# Mutating an antibody Fv against a bacterial nuclease

Target nuclease: MAMTPEGKVKKKIVEQLKALGCYYFFPATGGYGKSGVPDIVGCYNGKFFGIECKAGKNTPTALQEKNLREISEAYGIACVVNEDNMNDIKQILGG

Starting Fv: VH: QVQLVQSGAEVKKPGASVKVSCKASGYTFTFYQIHWVRQAPGQGLEYMGWIYAQYGATNYAQKFQGRVTMTRDTSISTVYMEVRRLRSDDTAVYYCATLWGPNNVWGQGTLVTVSS VL: DIVMTQSPSSLSASVGDRVTITCRASQNIDDDLHWYQHEPGKAPKLLIYAADSLAGGVTSRFSGSGSGTDFTLTISTLQPEDFATYYCLQTYNRPYTFGGGTKVDIK

This is the structural model for those sequences.
């Protein structure tokens, strides 16, 4: 089955997360969790991070932006990643 | 709507420094990088580096490492790009840009002229 | 650094012509190649991202193709507003690098 454009972005991100040795996972949706959580969350060097993956002209929904803002306000790393910056994960998380 | 507004043109002497500002609006400033690109007269576009606004992580092209510093002030959604030890070949229009897919937005450009 | 070689460096064409511009990378860059249009006195404008995807608000007269090392931007039917300089940008590896540009002039 052909990979979606967003799936290609996720693949490039995951390759970098593996190379860094990050703890990370893909939050499952269910009836009991927060809605609009980032596509990828994890921890690197003691910092929580959330990565919202987008492709093409798609941007975060209001709920997704709210979750990213809450992560940032809690001193975690919150970023939006698409085809233009999907190769920058090490530098984004290493800061 | 995403918008980047840069500070005005500057005239500098060799050896001086210049600091160009770029104010962002219309999006959540801290989630994205701001990139810097310049164009010298008669030349092509040259990539300089990026700053990640949330906590100021940076990446500079090797040519600019050691002479360029990018910083930000999240309270006013503004990034700054400083070039030190200016030379005449640093004369260029300097652009900031968001570089994120279909929302790729560029500032209007800032002419920096370095002359004796 | 990854060297991006654009050709031709300039060309002259008439309204209605089909224009083809190429970009060659010094190493594999997958499809992490983007095309920009730049008119003097204005900011650059993204046309094509990820080799072949049309940017938002860009007319379908522009198209891109290629992967690996060889990439092409095509303008199917040149219009008066298309006379500009065109640049490719690779974002595969640091530092990101532009091609040298292709100036499209009216004949």
């Amino acid at each position: 089955m052909a990979m979606t454009p967003e799936g290609k972005v996720k693949k490039k991100i995951v390759e970098q997360l593996k190379a860094l040795g990050c703890y990370y996972f893909f939050p499952a949706t269910g009836g009991y969790g927060k809605s609009g959580v980032p596509d990828i969350v994890g921890c690197y060097n003691g910092k929580f991070f959330g990565i919202e993956c987008k492709a093409g002209k798609n941007t975060p929904t209001a709920l997704q932006e709210k979750n990213l803002r809450e992560i940032s306000e809690a001193y975690g790393i919150a970023c939006v990643v698409n085809e233009d910056n999907m190769n920058d994960i090490k530098q984004i998380l290493g800061g | 709507q995403v918008q980047l507004v840069q500070s005005g043109a500057e005239v500098k002497k060799p050896g001086a420094s210049v600091k160009v500002s770029c104010k962002a609006s219309g999006y959540t400033f801290t989630f994205y990088q701001i990139h810097w690109v310049r164009q010298a007269p008669g030349q092509g576009l040259e990539y300089m580096g990026w700053i990640y606004a949330q906590y100021g992580a940076t990446n500079y092209a090797q040519k600019f490492q050691g002479r360029v510093t990018m910083t930000r002030d999240t309270s006013i959604s503004t990034v700054y790009m400083e070039v030190r030890r200016l030379r005449s070949d640093d004369t260029a229009v300097y652009y900031c840009a968001t570089l994120w897919g279909p929302n790729n937005v560029w500032g209007q450009g800032t002419l920096v002229t370095v002359s004796s | 650094d990854i060297v991006m070689t654009q050709s031709p460096s300039s060309l002259s064409a008439s309204v209605g012509d089909r224009v083809t511009i190429t970009c060659r990378a010094s190493q594999n860059i997958d499809d992490d190649l983007h095309w920009y249009q730049h008119e003097p006195g204005k900011a650059p404008k993204l046309l094509i991202y990820a080799a072949d995807s049309l940017a938002g608000g860009v007319t379908s007269r522009f198209s891109g193709s290629g992967s690996g090392t060889d990439f092409t931007l095509t303008i199917s039917t040149l219009q008066p507003e298309d006379f500009a300089t065109y640049y490719c940008l690779q974002t595969y590896n640091r530092p990101y690098t532009f091609g040298g540009g292709t100036k499209v002039d009216i004949k």

The site centres on a target strand, Ile77 to Val80, flanked by helical Leu68, Arg69 and Ile92. Nearby lie a loop around Gly56, an acidic loop carrying Glu83, Asp84 and Asp88, and Lys12. Binder residues are labelled heavy or light, all others belong to the target, and numbering is sequential along each chain. All structures and binding changes are computed rather than measured.

## Heavy phenylalanine 31 to threonine and tyrosine 52 to tryptophan

Heavy Phe31 rests against Glu65, Leu68, Arg69, Ala78 and Val80, and heavy Tyr52 against Ile77, Cys79 and Ile92. Set against the start, this candidate's predicted affinity comes out behind. It cannot be placed reliably on the target, so the cause is uncertain.

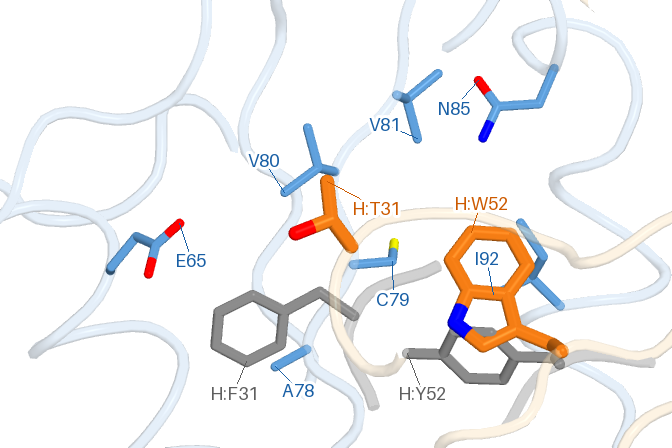
Heavy phenylalanine 31 to threonine and tyrosine 52 to tryptophan, overlaid on the earlier pose near Ala78, Cys79 and Val80, with old side chains gray, new ones orange and target residues blue. Only one of the repeated predictions is pictured each time, with dashes for its possible hydrogen bonds; only those that persist from model to model count as bonds in the text.

## Heavy leucine 99 to arginine and tryptophan 100 to tyrosine

Heavy Leu99 grazes Asp84, to which the heavy Trp100 backbone hydrogen-bonds. Under these mutations, predicted affinity moves sharply upward, and the candidate becomes the running best. Heavy Arg99 forms salt bridges with Glu83 and Asp84 and bonds to the Gly56 backbone, while heavy Tyr100 meets Thr59. Complementing the acidic loop probably outweighs contacts lost elsewhere, though neither mutation is tested alone.

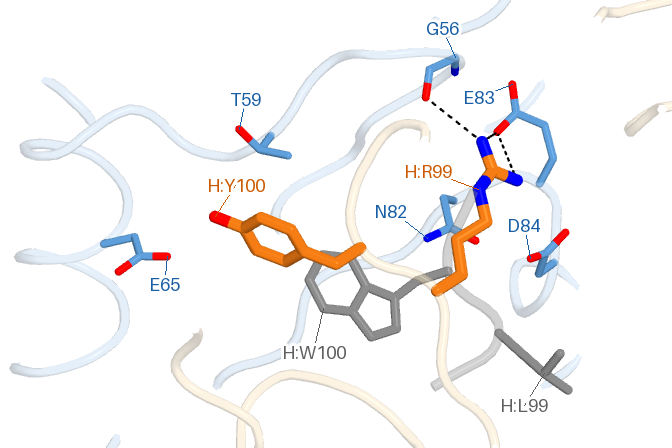
Heavy leucine 99 to arginine and tryptophan 100 to tyrosine, with Thr59, Glu83 and Asp84.

## Light tyrosine 92 to histidine

Light Tyr92 only brushes Lys12 and Asn87. Histidine here is expected to leave affinity intact, and is not kept. Its contacts are equally marginal, suggesting that neither ring contributes much.

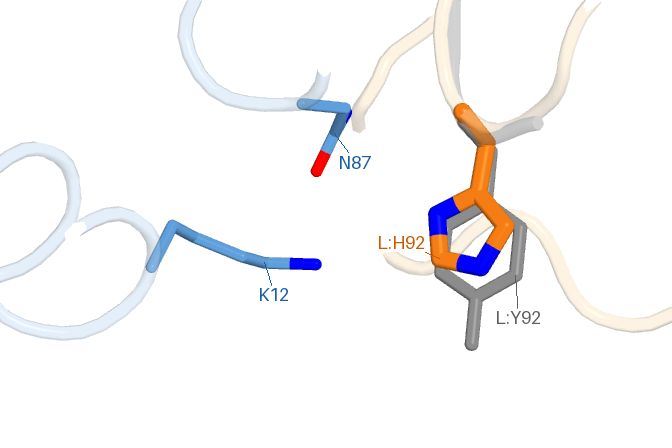
Light tyrosine 92 to histidine, with Lys12 and Asn87.

## Heavy threonine 28 to glutamate and tyrosine 52 to histidine

Heavy Thr28 hydrogen-bonds to Glu65; heavy Tyr52 bonds to the strand backbone and touches Cys79 and Ile92. Versus the running best, which stands, this candidate is predicted to bind about equally well. Heavy Glu28 pairs with Arg69 but approaches the like-charged Glu65, and heavy His52 retains only Cys79. Gains and losses may cancel.

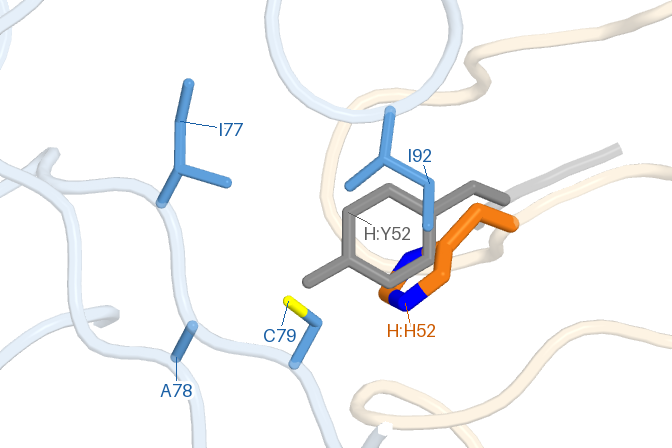
Heavy tyrosine 52 to histidine, with Ala78, Cys79 and Ile92.

## Heavy phenylalanine 31 to glycine and light tyrosine 49 to arginine

Heavy Phe31 covers Leu68, Arg69 and Ala78, while light Tyr49, in the framework, touches Gly56 and Glu83. Together, the mutations are a predicted setback for binding. Light Arg49 keeps both partners, whereas heavy Gly31 retains only a backbone bond to Val80, making lost aromatic packing a plausible cause.

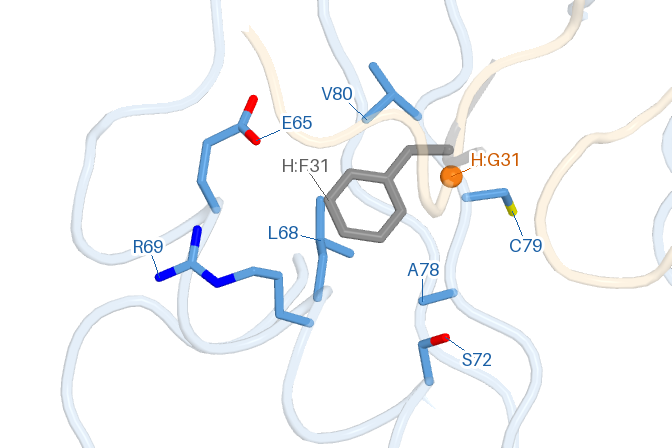
Heavy phenylalanine 31 to glycine, with Leu68, Arg69 and Val80.

## Light tyrosine 49 to histidine and threonine 91 to proline

Light Tyr49 lies against Gly56 and Glu83, and the light Thr91 backbone bonds to Asn87. Computed affinity comes out roughly even, leaving the running best unchanged. Light His49 trades Gly56 for a hydrogen bond to Glu83, light Pro91 preserves the backbone bond, and light His34 reaches the acidic loop. The exchange appears balanced.

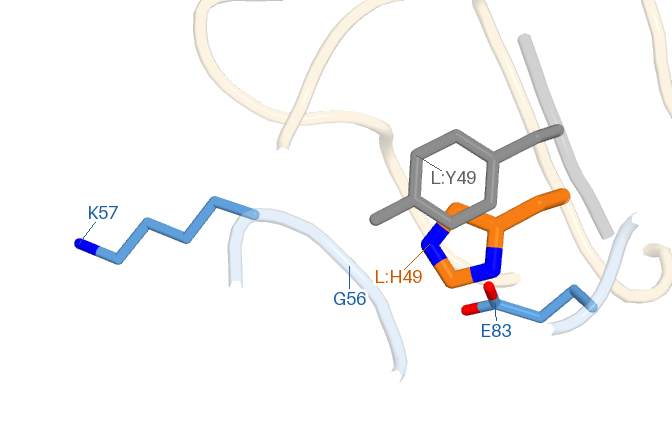
Light tyrosine 49 to histidine, with Gly56 and Glu83.

## Heavy proline 102 to aspartate

Heavy Pro102 leans on Lys57. Under this single mutation, modelled affinity moves upward, and the change is kept. Heavy Asp102 holds Lys57 and adds a backbone-to-backbone hydrogen bond with Gly56. Proline lacks an amide hydrogen and restricts the chain, so the benefit may owe more to the backbone than to charge.

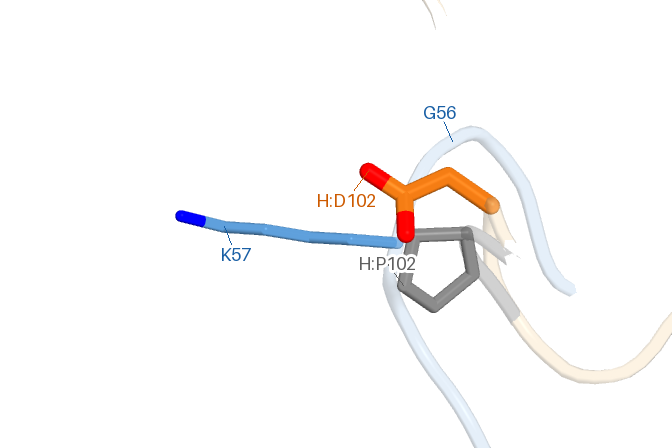
Heavy proline 102 to aspartate, with Gly56 and Lys57.

## Heavy tyrosine 52 to tryptophan and arginine 99 to tyrosine

Heavy Tyr52 bonds to the Ala78 backbone, and heavy Arg99 engages Gly56, Glu83 and Asp84. These mutations are expected to lower affinity greatly. Both new rings preserve packing, but those hydrogen bonds and salt bridges disappear. Removing the charge facing the acidic loop probably accounts for part of the fall.

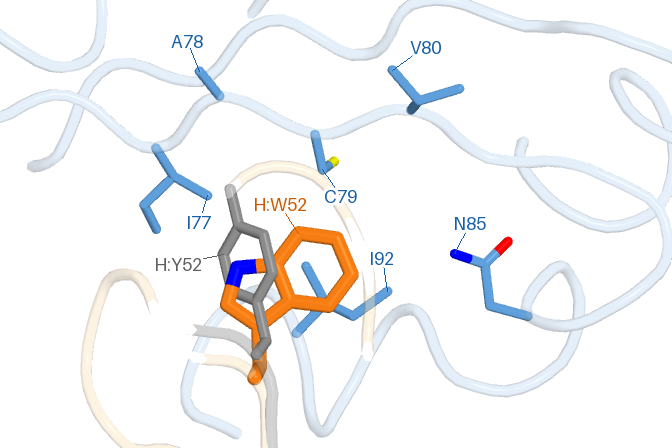
Heavy tyrosine 52 to tryptophan, with Ala78, Cys79 and Ile92.

## Heavy threonine 28 to alanine and threonine 30 to isoleucine

Heavy Thr28 hydrogen-bonds to Glu65, while heavy Thr30 scarcely reaches Ala78. Versus the running best, the candidate is predicted to bind better, and replaces it. Heavy Ala28 rests on Glu65, heavy Ile30 skims Ser72, and heavy Gln54 gains packing against Ile77 and Ala78. The mutated residues' own contacts explain little, so the effect may be indirect.

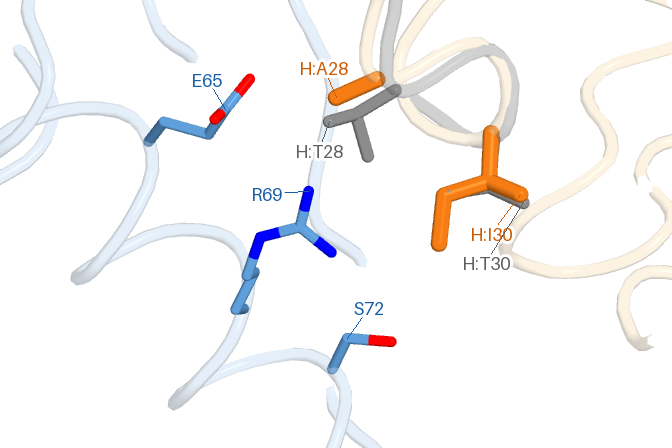
Heavy threonine 28 to alanine and threonine 30 to isoleucine, with Glu65 and Ser72.

## Heavy tyrosine 52 to glutamate and tyrosine 55 to lysine

Heavy Tyr52 contacts Cys79, Val80 and Ile92; heavy Tyr55 contacts Lys47, Ile77 and Gly95. Introduced into this binder, the charges are a predicted setback. Heavy Glu52 finds no stable partner, and heavy Lys55 keeps Ile77 but sits near the positive Lys47. This largely nonpolar patch seems poorly suited to them.

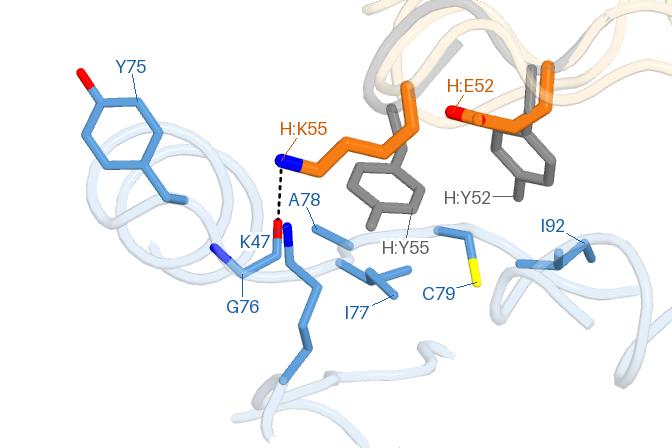
Heavy tyrosine 52 to glutamate and tyrosine 55 to lysine, with Lys47, Ile77, Cys79 and Ile92.

## Light aspartate 30 to glutamine

Light Asp30 forms a salt bridge with Lys12. The glutamine candidate's predicted affinity comes out about even, and aspartate stays. Light Gln30 hydrogen-bonds to the same lysine, which may suffice while light Asp32 supplies a countercharge.

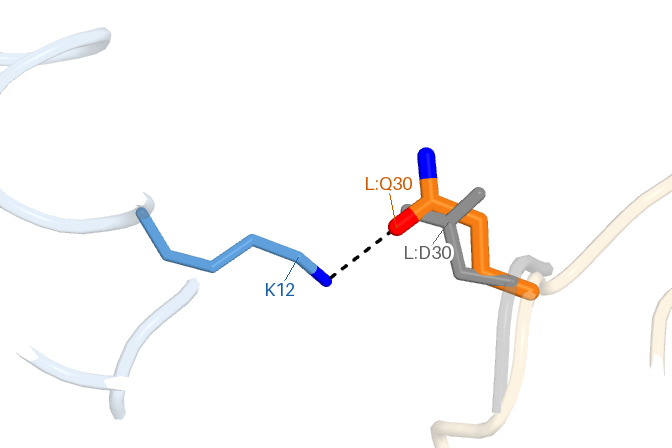
Light aspartate 30 to glutamine, with Lys12.

## Heavy tyrosine 55 to tryptophan and light tyrosine 92 to glycine

Heavy Tyr55 lies on Lys47, Ile77 and Gly95, while light Tyr92 skirts Lys12 and Asn87. Under these mutations, computed affinity moves upward, and both are carried forward. Heavy Trp55 spans Ile77, Ile92 and Gly94 and bonds to the Ile92 backbone; light Gly92 remains peripheral. The larger ring plausibly fits this patch better, although its contribution is not isolated.

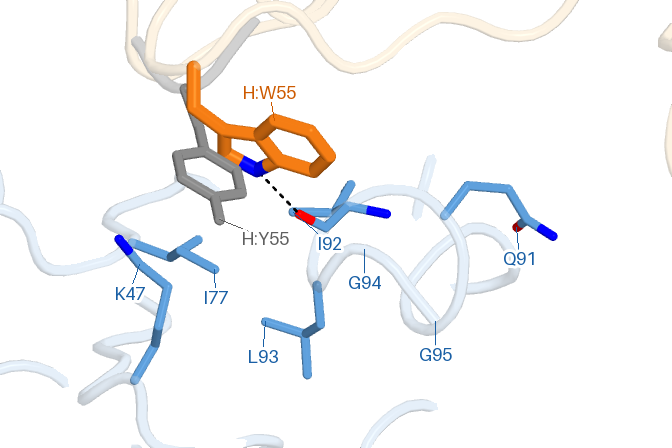
Heavy tyrosine 55 to tryptophan, with Ile77, Ile92 and Gly94.

## Heavy phenylalanine 31 to aspartate

Heavy Phe31 now touches Leu68, Arg69, Ser72, Ala78 and Cys79. Aspartate here is expected to lower affinity. Heavy Asp31 keeps only Leu68 and the backbone bond to Val80, forming no salt bridge with Arg69. This single mutation suggests that the position depends on broad packing.

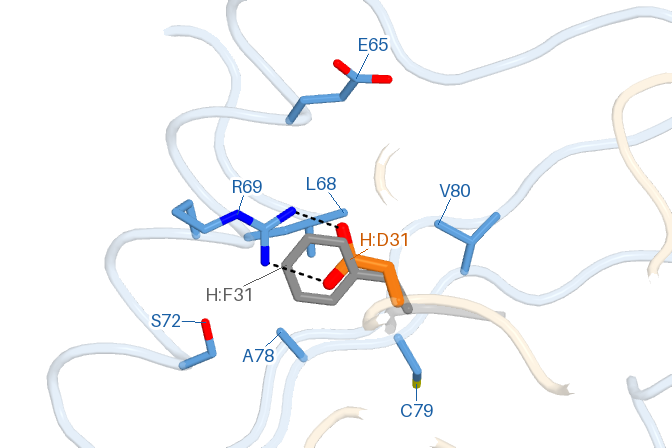
Heavy phenylalanine 31 to aspartate, with Leu68, Arg69 and Ala78.

## Heavy glutamine 33 to asparagine and tyrosine 52 to phenylalanine, with light threonine 91 to serine

Heavy Gln33 hydrogen-bonds to Asn85 and Asp88, heavy Tyr52 to Ala78, and light Thr91 to Asn87. The candidate is predicted to bind better and becomes the running best. Heavy Asn33 keeps Asn85, light Ser91 keeps Asn87, and heavy Phe52 covers Cys79 and Ile92 without the Ala78 bond. Asp84 gains heavy His35 as a partner but loses its salt bridge to heavy Arg99. Smaller side chains may let the interface resettle, though none can be credited individually.

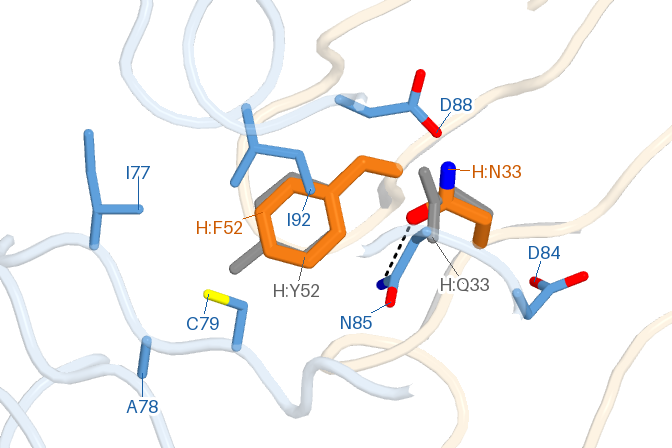
Heavy glutamine 33 to asparagine and tyrosine 52 to phenylalanine, with Cys79, Asn85 and Ile92.

## Heavy tyrosine 32 to valine and aspartate 102 to glutamate

Heavy Tyr32 touches Val80, and heavy Asp102 engages Gly56 and Lys57. Set against the running best, predicted affinity comes out behind. Both replacements keep these partners, so direct contacts do not explain the decline. Hydrogen bonds lost elsewhere, including those from heavy Gln54 to Ser72 and Gly76, may contribute.

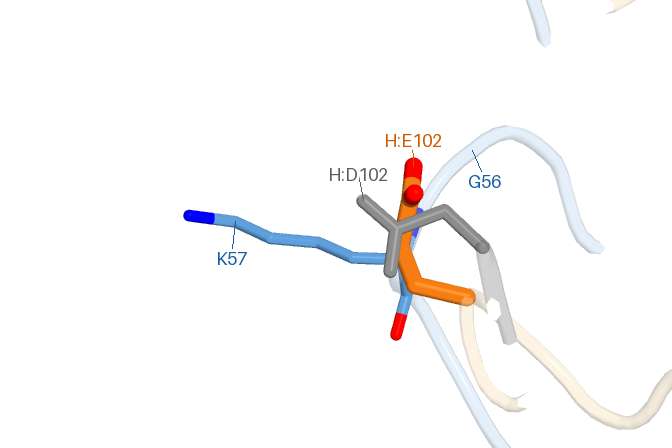
Heavy aspartate 102 to glutamate, with Gly56 and Lys57.

## Heavy glutamine 54 to arginine and arginine 99 to lysine, with light glycine 92 to aspartate

Heavy Gln54 bonds to Ser72 and the Gly76 and Ala78 backbones, heavy Arg99 contacts Asn82 through Asp84, and light Gly92 grazes Asn87. Under these mutations, modelled affinity comes out far behind. Heavy Arg54 holds only Ser72, and heavy Lys99 keeps the Glu83 salt bridge but loses Asn82. These losses probably outweigh a new salt bridge between light Asp92 and Lys12.

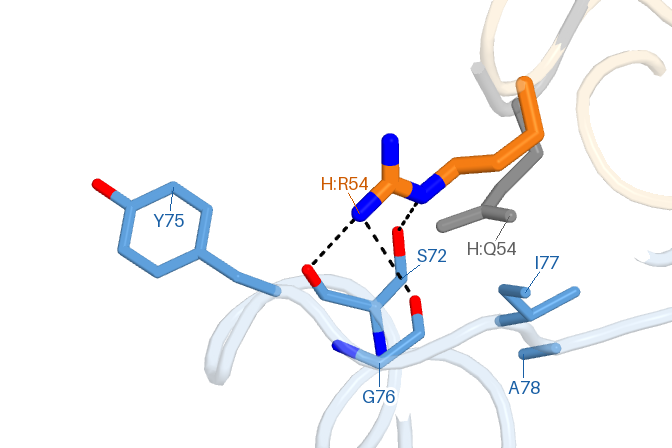
Heavy glutamine 54 to arginine, with Ser72, Gly76 and Ala78.

## The resulting design and the target's preferences

The overall best carries heavy Ala28, Ile30, Asn33, Phe52, Trp55, Arg99, Tyr100 and Asp102, with light Ser91 and Gly92. It is predicted to bind far better than the start, through a confidently modelled interface.

Final Fv: VH: QVQLVQSGAEVKKPGASVKVSCKASGYAFIFYNIHWVRQAPGQGLEYMGWIFAQWGATNYAQKFQGRVTMTRDTSISTVYMEVRRLRSDDTAVYYCATRYGDNNVWGQGTLVTVSS VL: DIVMTQSPSSLSASVGDRVTITCRASQNIDDDLHWYQHEPGKAPKLLIYAADSLAGGVTSRFSGSGSGTDFTLTISTLQPEDFATYYCLQSGNRPYTFGGGTKVDIK

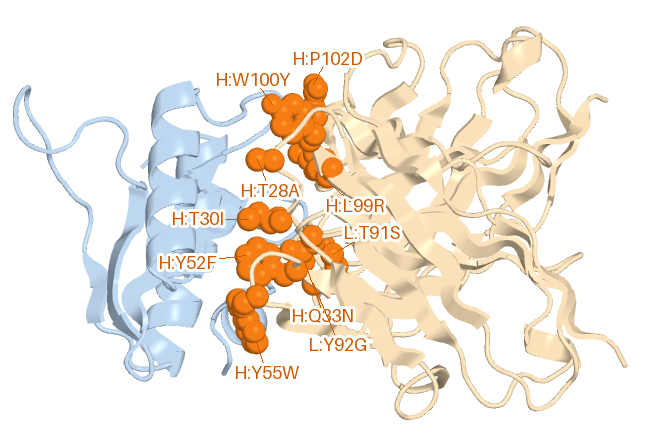
The final complex, with the target pale blue, the binder pale orange and mutated side chains as orange spheres.

Around the target strand, the predictions favor aromatic packing: phenylalanine at heavy 31 and 52 and tryptophan at heavy 55, with heavy Gln54 bonding to the target backbone. At the acidic loop they favor heavy Arg99, supported by polar heavy Asn33 and His35. Heavy 102 is best served by aspartate, whose backbone reaches Gly56, and Lys12 by acidic or polar light-chain partners. Light 49, 91 and 92 appear more tolerant.

The predictions argue against shrinking heavy 31, charging heavy 52 and 55, keeping proline at heavy 102, or replacing heavy Gln54 and Arg99, even with positive residues. Of these warnings, only those for heavy 31 and 102 have support from single mutations; the others are inferred from combinations.